Biochemist: What surface does the binder cover on this target, the SRPBCC domain-containing protein from Rothia?

Structural biologist: It covers adjoining strands, loops and part of a helix, where nonpolar side chains and prolines lie among glutamates. Every structure and binding outcome here is a prediction from modeled complexes, not a measurement.

Biochemist: The target sequence is MAEAPPFKIEEVPAELVFEIEHTFKASAEQLFRAFTGKDLLVQWFGPEGWSVPAESAEVDPRVGGVWKFTMVNDDDPSMTSPSNAVFATLEPNKLIEGIETMPAADGEEPGYLYMRIEFKEEGDKTHLKITQGPLPTEYHEPGAQGWTSSFNKLQALVSEI

The starting 80-residue minibinder, our initial baseline, is MSERRYLLIAEEYMKRYFKGREDGKEFIRRIAESETIEEMIEVVEELKREIFKKGFDKSNMYAALRLYLLLRKLKRLRDQ

Backbone model:
């Protein structure tokens, strides 16, 4: 049955909580599909210069389901950024929460990385907010640049579907 | 702090999470060479900056986060 740990981003120290917002010319349903559908996610996820090989992706959009994929640098395939999360919360077209387990030594409690994606549809646009943590403070600006770059690809994708 | 318990804590932490990294031996050595908790805090800050310069990937992000958590623990110990 479901064995996802509790989603506890509110327990993350505030300085390690990263947030970014973006407004898309798209419905919440289109954006939700792009995050939860393997075939769409592999088309847009990752900043310019990075891509997600289809064979790396496994997306089972249900509570406790796998949310797995790997970004690979287009110029240097040894540069990879795997994501190995599970869905903790799914509210169709409104909310996605995911938890990734950070590797721990034997006998240690695992660490958890949280991501929350909120969708608020307003007319023909949707406001999206991503909250992630813990994320080292030095990575907040690069993270924002990376997400913004990915959002340009996402906007292009959802304009076609 | 009347004893160097912080050194044991930091060395065990670094061995646990950095032993498998290419830079792990060097990072562990620099921690072990610290003579005061204040020096160790500064070393950990340096290591965080070095990790950030190595690139923006998941392995380095985990390492930076591990160093941040160690830094918090050391600062808490210093302030007792």
């Amino acid at each position: 049955m479901a064995e996802a740990p509790p989603f506890k981003i509110e327990e993350v120290p505030a300085e390690l909580v990263f947030e970014i917002e973006h407004t898309f010319k798209a419905s919440a349903e289109q954006l939700f599909r792009a995050f939860t559908g393997k075939d769409l996610l592999v088309q847009w996820f990752g900043p310019e210069g990075w891509s997600v090989p289809a064979e790396s992706a496994e997306v089972d959009p249900r509570v406790g389901g796998v949310w797995k994929f790997t970004m690979v640098n287009d110029d240097d395939p040894s540069m990879t950024s795997p994501s190995n999360a599970v869905f903790a919360t799914l509210e169709p077209n409104k909310l996605i929460e995911g938890i990734e387990t950070m590797p721990a030594a034997d006998g240690e409690e695992p660490g958890y990385l949280y991501m929350r994606i909120e969708f608020k549809e307003e007319g023909d646009k949707t406001h999206l907010k991503i909250t992630q943590g813990p994320l080292p403070t030095e990575y907040h600006e690069p993270g924002a640049q990376g997400w913004t770059s990915s959002f340009n690809k996402l906007q292009a994708l959802v304009s076609e579907i | 702090m009347s004893e160097r318990r912080y050194l044991l804590i930091a060395e065990e932490y670094m061995k646990r999470y950095f032993k498998g990294r290419e830079d792990g031996k060097e990072f562990i050595r620099r921690i072990a060479e610290s003579e005061t908790i204040e020096e160790m805090i500064e070393v950990v800050e340096e290591l965080k900056r070095e990790i950030f310069k190595k690139g923006f990937d998941k392995s380095n992000m985990y390492a930076a986060l591990r160093l941040y958590l160690l830094l918090r623990k050391l600062k808490r110990l210093r302030d007792q």

What does Y6R do in the binder's first helix?

Structural biologist: It is predicted to be harmless. Neither tyrosine nor arginine makes lasting contact with the target, which probably explains the indifference. The baseline stays.

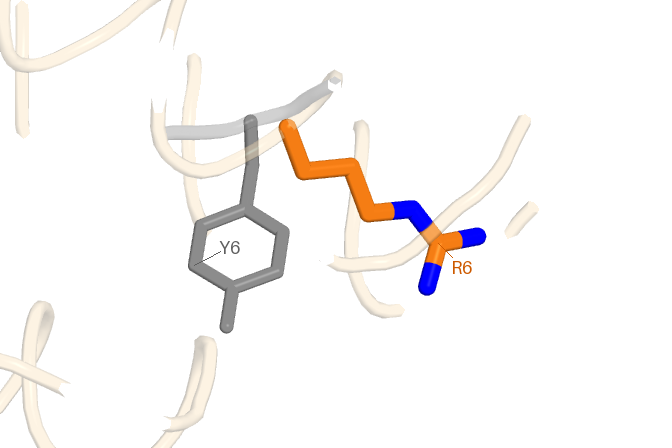
Y6R, with no target residue close enough to draw; close-ups show old side chains in gray, new ones in orange and target residues in blue. Throughout, dashed lines are the polar contacts of just the one model drawn; a bond that most other predictions lack is treated as absent in the text.

Biochemist: What about G55D in the loop before the binder's helix 4, with Y62P inside that helix?

Structural biologist: This candidate scores below the baseline. Asp55 loses the glycine's backbone hydrogen bond to target Tyr139. Binder Tyr62 hydrogen-bonds to target Glu100 and lies against Met102, Pro103 and Leu113, whereas proline reaches only Met102 and Gly111. The binder also shifts. Proline may disturb the helix, but either substitution could be responsible.

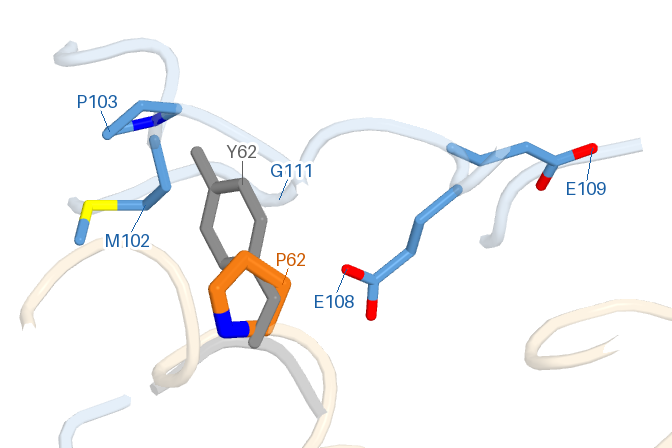
Y62P near target Met102, Pro103, Glu108, Glu109 and Gly111, with the old binder overlaid on the new pose.

Biochemist: And N60M, also in helix 4?

Structural biologist: That is expected to reduce affinity. Binder Asn60 only grazes target Tyr139, and methionine finds no stable partner. Farther along, binder Tyr68 loses its hydrogen bond to target Glu15, so the cost may be indirect.

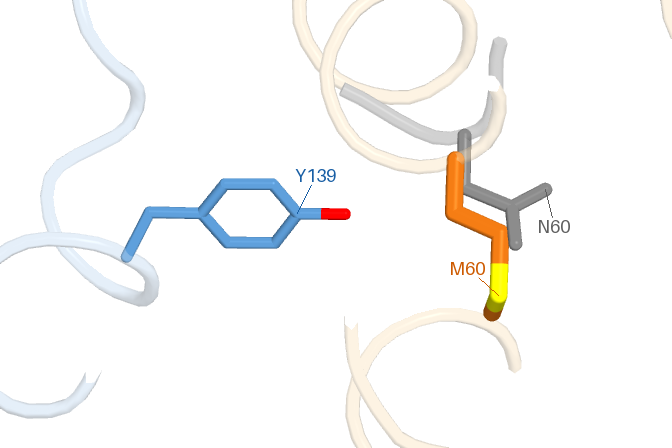
N60M beside target Tyr139.

Biochemist: How does M61L fare at the neighboring position?

Structural biologist: It is predicted to be tolerated, leaving the baseline in place. Binder Met61 rests against target Leu135, Pro136 and Tyr139, and leucine keeps the latter two. A shorter hydrophobic side chain apparently covers this nonpolar patch adequately.

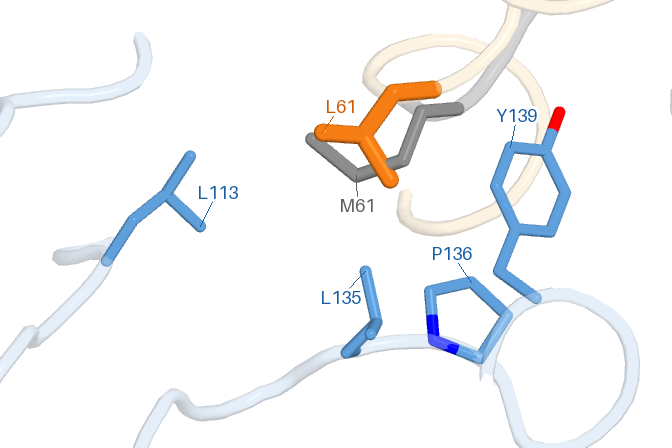
M61L among target Leu113, Leu135, Pro136 and Tyr139.

Biochemist: Suppose the binder has L47F in helix 3 and Q80E at its C-terminus?

Structural biologist: The candidate scores level with the baseline and is not kept. Neither position engages the target, before or after. Elsewhere, binder Lys58 gains contact with target Ser81, while binder Met61 and Ala64 lose touch with target Pro136, with no evident net effect.

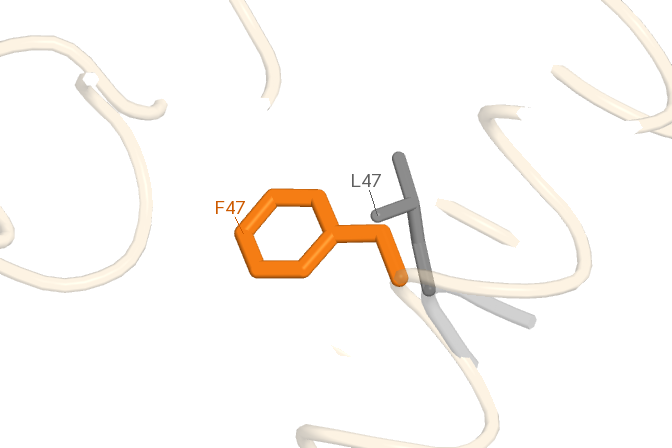
L47F, with no target residue close enough to draw.

Biochemist: What happens with F56Y in the binder's loop?

Structural biologist: Affinity is expected to stay about the same. Phenylalanine touches target Tyr139 and Pro142, while tyrosine retains only Tyr139. The proline contact seems dispensable, and the added hydroxyl brings no apparent benefit.

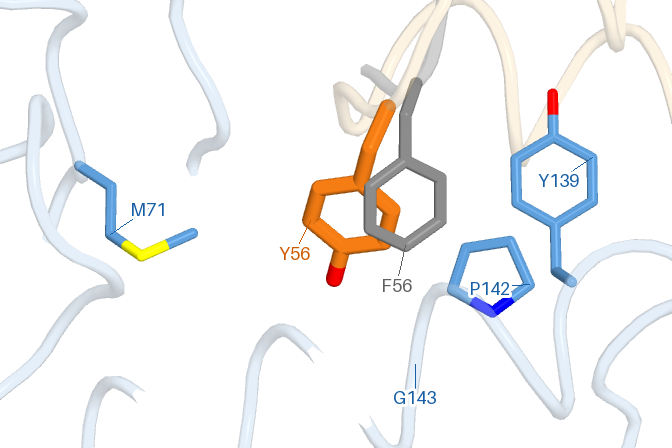
F56Y near target Met71, Tyr139, Pro142 and Gly143.

Biochemist: And R66K in helix 4?

Structural biologist: This too is predicted to be harmless. Binder Arg66 leans on target Met102 and hydrogen-bonds to the backbone of Pro103. Lysine does neither, which suggests that those contacts contribute little. The baseline is unchanged.

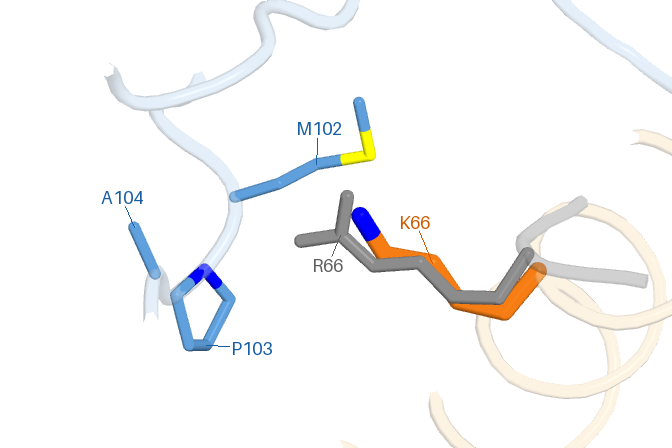
R66K near target Met102, Pro103 and Ala104.

Biochemist: What if F56Y is combined with Y68K, farther along helix 4?

Structural biologist: The pair is predicted to be severely damaging. No reliable binding arrangement emerges, so the new contacts cannot be described. In the baseline, binder Tyr68 hydrogen-bonds to target Glu15 and lies against Leu16. Since F56Y alone is tolerated, suspicion falls on Y68K, or on the combination. Lysine could complement the glutamate's charge, but may be a poor replacement for the ring beside the leucine.

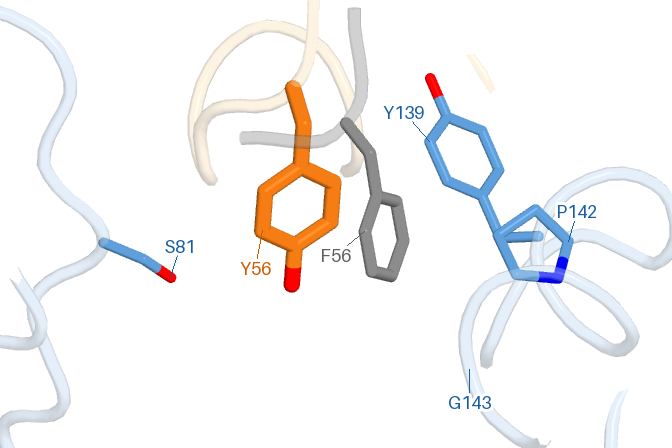
F56Y near target Ser81, Tyr139, Pro142 and Gly143.

Biochemist: How about A64N, in the middle of helix 4?

Structural biologist: It is expected to enhance affinity greatly, and it becomes the baseline. Alanine touches only target Pro136. Asparagine keeps that contact, reaches Tyr139 and hydrogen-bonds to Glu138. Its neutral amide appears well suited to meeting the carboxylate while fitting against the neighboring rings. Binder Tyr17 also gains contact with target Ala105.

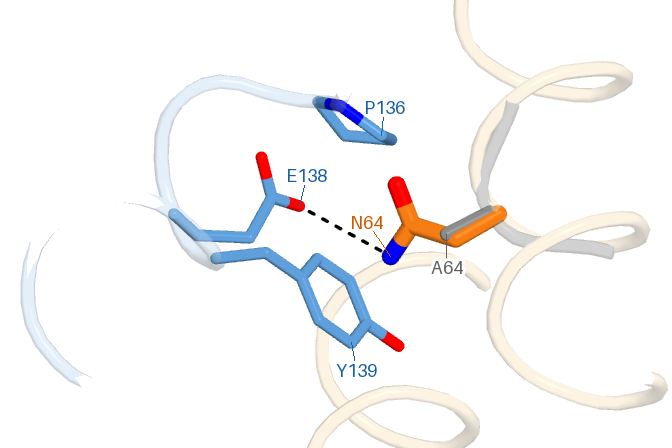
A64N beside target Pro136, Glu138 and Tyr139.

Biochemist: With Asn64 in the binder, what do G55I and K58I do?

Structural biologist: Together they are predicted to be harmful. Binder Gly55 only brushes target Tyr139, while Ile55 reaches Trp50, Met79 and Thr80. Binder Lys58, early in helix 4, forms a salt bridge with target Glu100 and a hydrogen bond to the backbone of Pro82. Ile58 touches Glu100 and Leu113 but can make neither bond. The added contacts may not repay those polar losses, although the two substitutions cannot be separated.

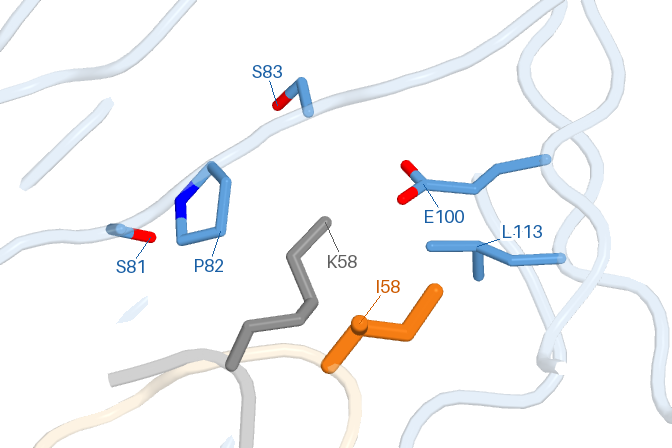
K58I among target Ser81, Pro82, Ser83, Glu100 and Leu113.

Biochemist: What about I51M in helix 3, alongside N64K?

Structural biologist: That candidate scores far below the baseline. Binder Ile51 has marginal contact with target Tyr139, and methionine has none that persists. Lys64 touches and hydrogen-bonds to Tyr139 but loses the asparagine's contacts with Pro136 and Glu138. The binder moves, and its Arg16 loses a salt bridge to target Glu108. Lysine may be too long here despite its complementary charge, though I51M could share the blame.

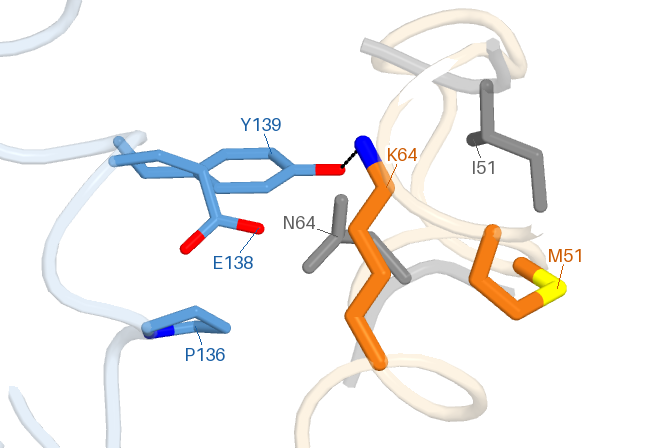
N64K and I51M with target Pro136, Glu138 and Tyr139.

Biochemist: And K48I by itself, in helix 3?

Structural biologist: It is expected to reduce affinity sharply. Binder Lys48 forms a salt bridge with target Glu138, which isoleucine scarcely reaches. Binder Phe56 also loses contact with target Pro142. The likeliest explanation is the lost charge pair, since a short hydrocarbon offers the carboxylate nothing comparable.

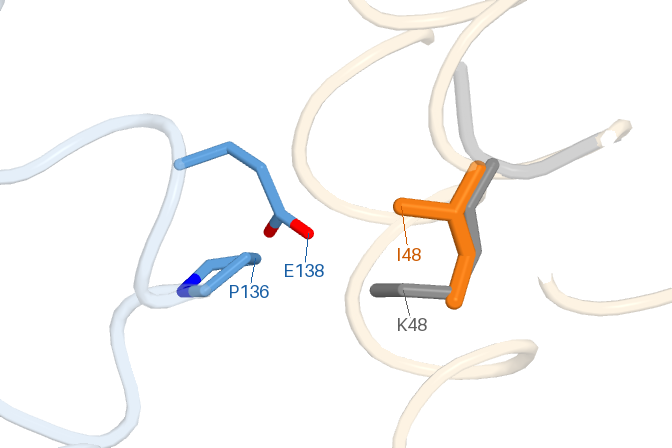
K48I near target Pro136 and Glu138.

Biochemist: What does F56Q do in the loop?

Structural biologist: It is predicted to be tolerated, and the baseline stands. Like tyrosine at this position, glutamine keeps contact with target Tyr139 and gives up Pro142. The binder apparently does not need an aromatic ring here.

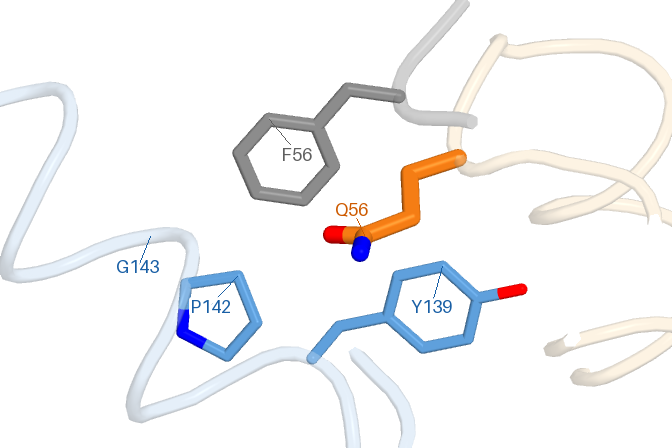
F56Q near target Tyr139, Pro142 and Gly143.

Biochemist: How do S59D and M61I fare together in helix 4?

Structural biologist: They are predicted to be advantageous, and both enter the baseline. At binder position 59, neither serine nor aspartate holds a contact with the target. Binder Met61 touches target Leu135 and Tyr139, while isoleucine here keeps just Tyr139. These contacts do not explain the gain. Aspartate can stabilize the beginning of a helix, but neither substitution can be credited alone.

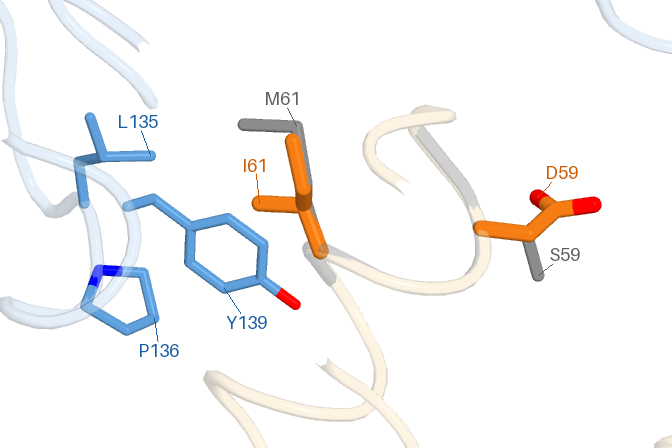
M61I and S59D with target Leu135, Pro136 and Tyr139.

Biochemist: What about K58Q with N64D?

Structural biologist: This pair is predicted to be very harmful. Gln58 hydrogen-bonds to target Glu100 but loses the lysine's salt bridge and its bond to the Pro82 backbone. Asp64 still touches target Pro136 and Tyr139, but replaces the hydrogen bond to Glu138 with a close approach of negative charges. Both changes plausibly suit this acidic surface poorly, and their shares are unknown.

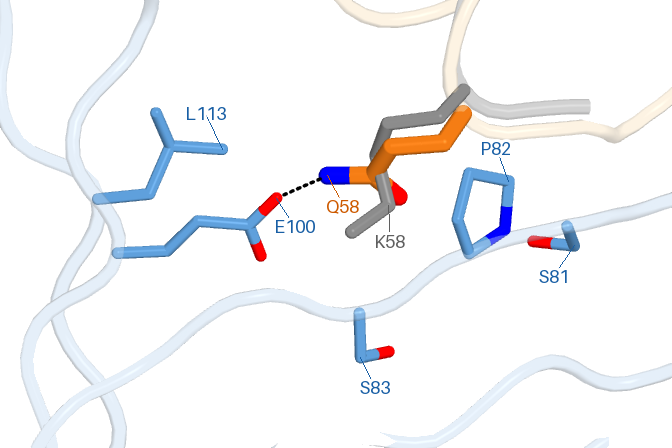
K58Q among target Ser81, Pro82, Ser83, Glu100 and Leu113.

Biochemist: And R16K in helix 1, with F52A in helix 3?

Structural biologist: The candidate scores about even with the baseline and is not carried forward. Lys16 preserves the arginine's salt bridge to target Glu108 but loses Ala105. Ala52 still touches target Glu138 and Tyr139, though it no longer reaches Pro142. Binder Asn64 loses its hydrogen bond to Glu138, while binder Lys48 gains packing against that glutamate. This may compensate, so the asparagine's value may extend beyond that one bond.

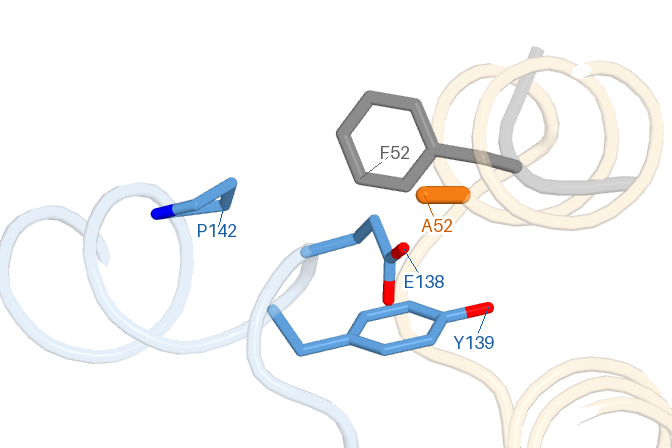
F52A beside target Glu138, Tyr139 and Pro142.

Biochemist: What does L65T do in helix 4?

Structural biologist: It is predicted to be helpful, and it joins the baseline. Leucine contacts target Met102, Pro134 and Pro136, whereas threonine keeps only the prolines. Meanwhile, binder Tyr62 gains contact with Pro134, and binder Asn64 adds a hydrogen bond to target Tyr139. The smaller side chain may let its neighbors settle more closely.

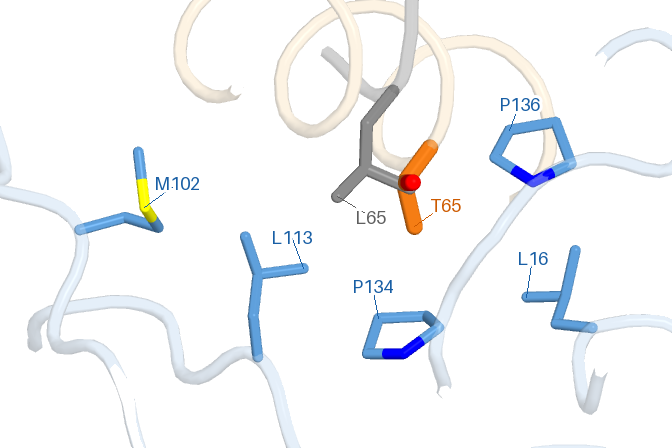
L65T among target Leu16, Met102, Leu113, Pro134 and Pro136.

Biochemist: Which design comes out best overall?

Structural biologist: The one carrying A64N, S59D, M61I and L65T. It scores far above the starting binder, and its interface is predicted with confidence. Its sequence is MSERRYLLIAEEYMKRYFKGREDGKEFIRRIAESETIEEMIEVVEELKREIFKKGFDKDNIYANTRLYLLLRKLKRLRDQ

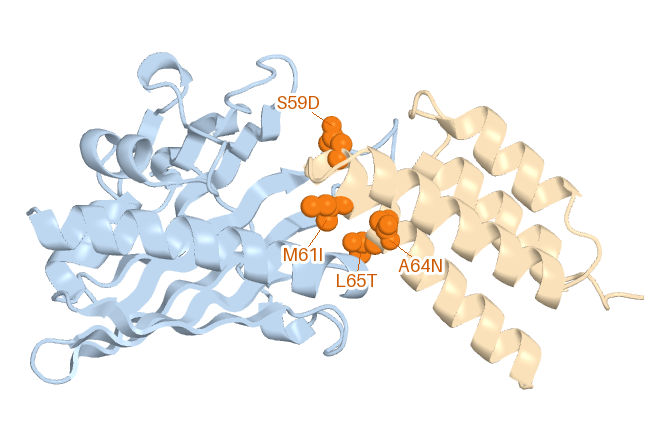
The final complex, with the target in pale blue, the binder in pale orange and side chains that differ from the start as orange spheres.

Biochemist: So what does this target want from a binder?

Structural biologist: The predictions favor a helix laid across the target's nonpolar patch, with polar partners for the surrounding glutamates. The clearest single-substitution evidence supports binder Lys48 opposite target Glu138, a compact neutral amide at binder position 64 beside Pro136, Glu138 and Tyr139, and threonine rather than leucine at 65 against Pro134 and Pro136.

Paired substitutions give less certain support for binder Lys58 at target Glu100, Tyr62 over Met102 and Leu113, and Tyr68 at Glu15 and Leu16. Binder position 61 accepts several aliphatic side chains against target Tyr139, with isoleucine favored in combination with Asp59. In the final model, binder Arg16 and Arg72 also form salt bridges with target Glu108 and Glu15, respectively. Binder positions 52, 56 and 66 appear more forgiving.

The predictions argue against removing the lysines at 48 and 58 or placing methionine at 60. From paired changes, they also caution against either charge at 64, proline at 62, lysine at 68, and aspartate or isoleucine in place of Gly55.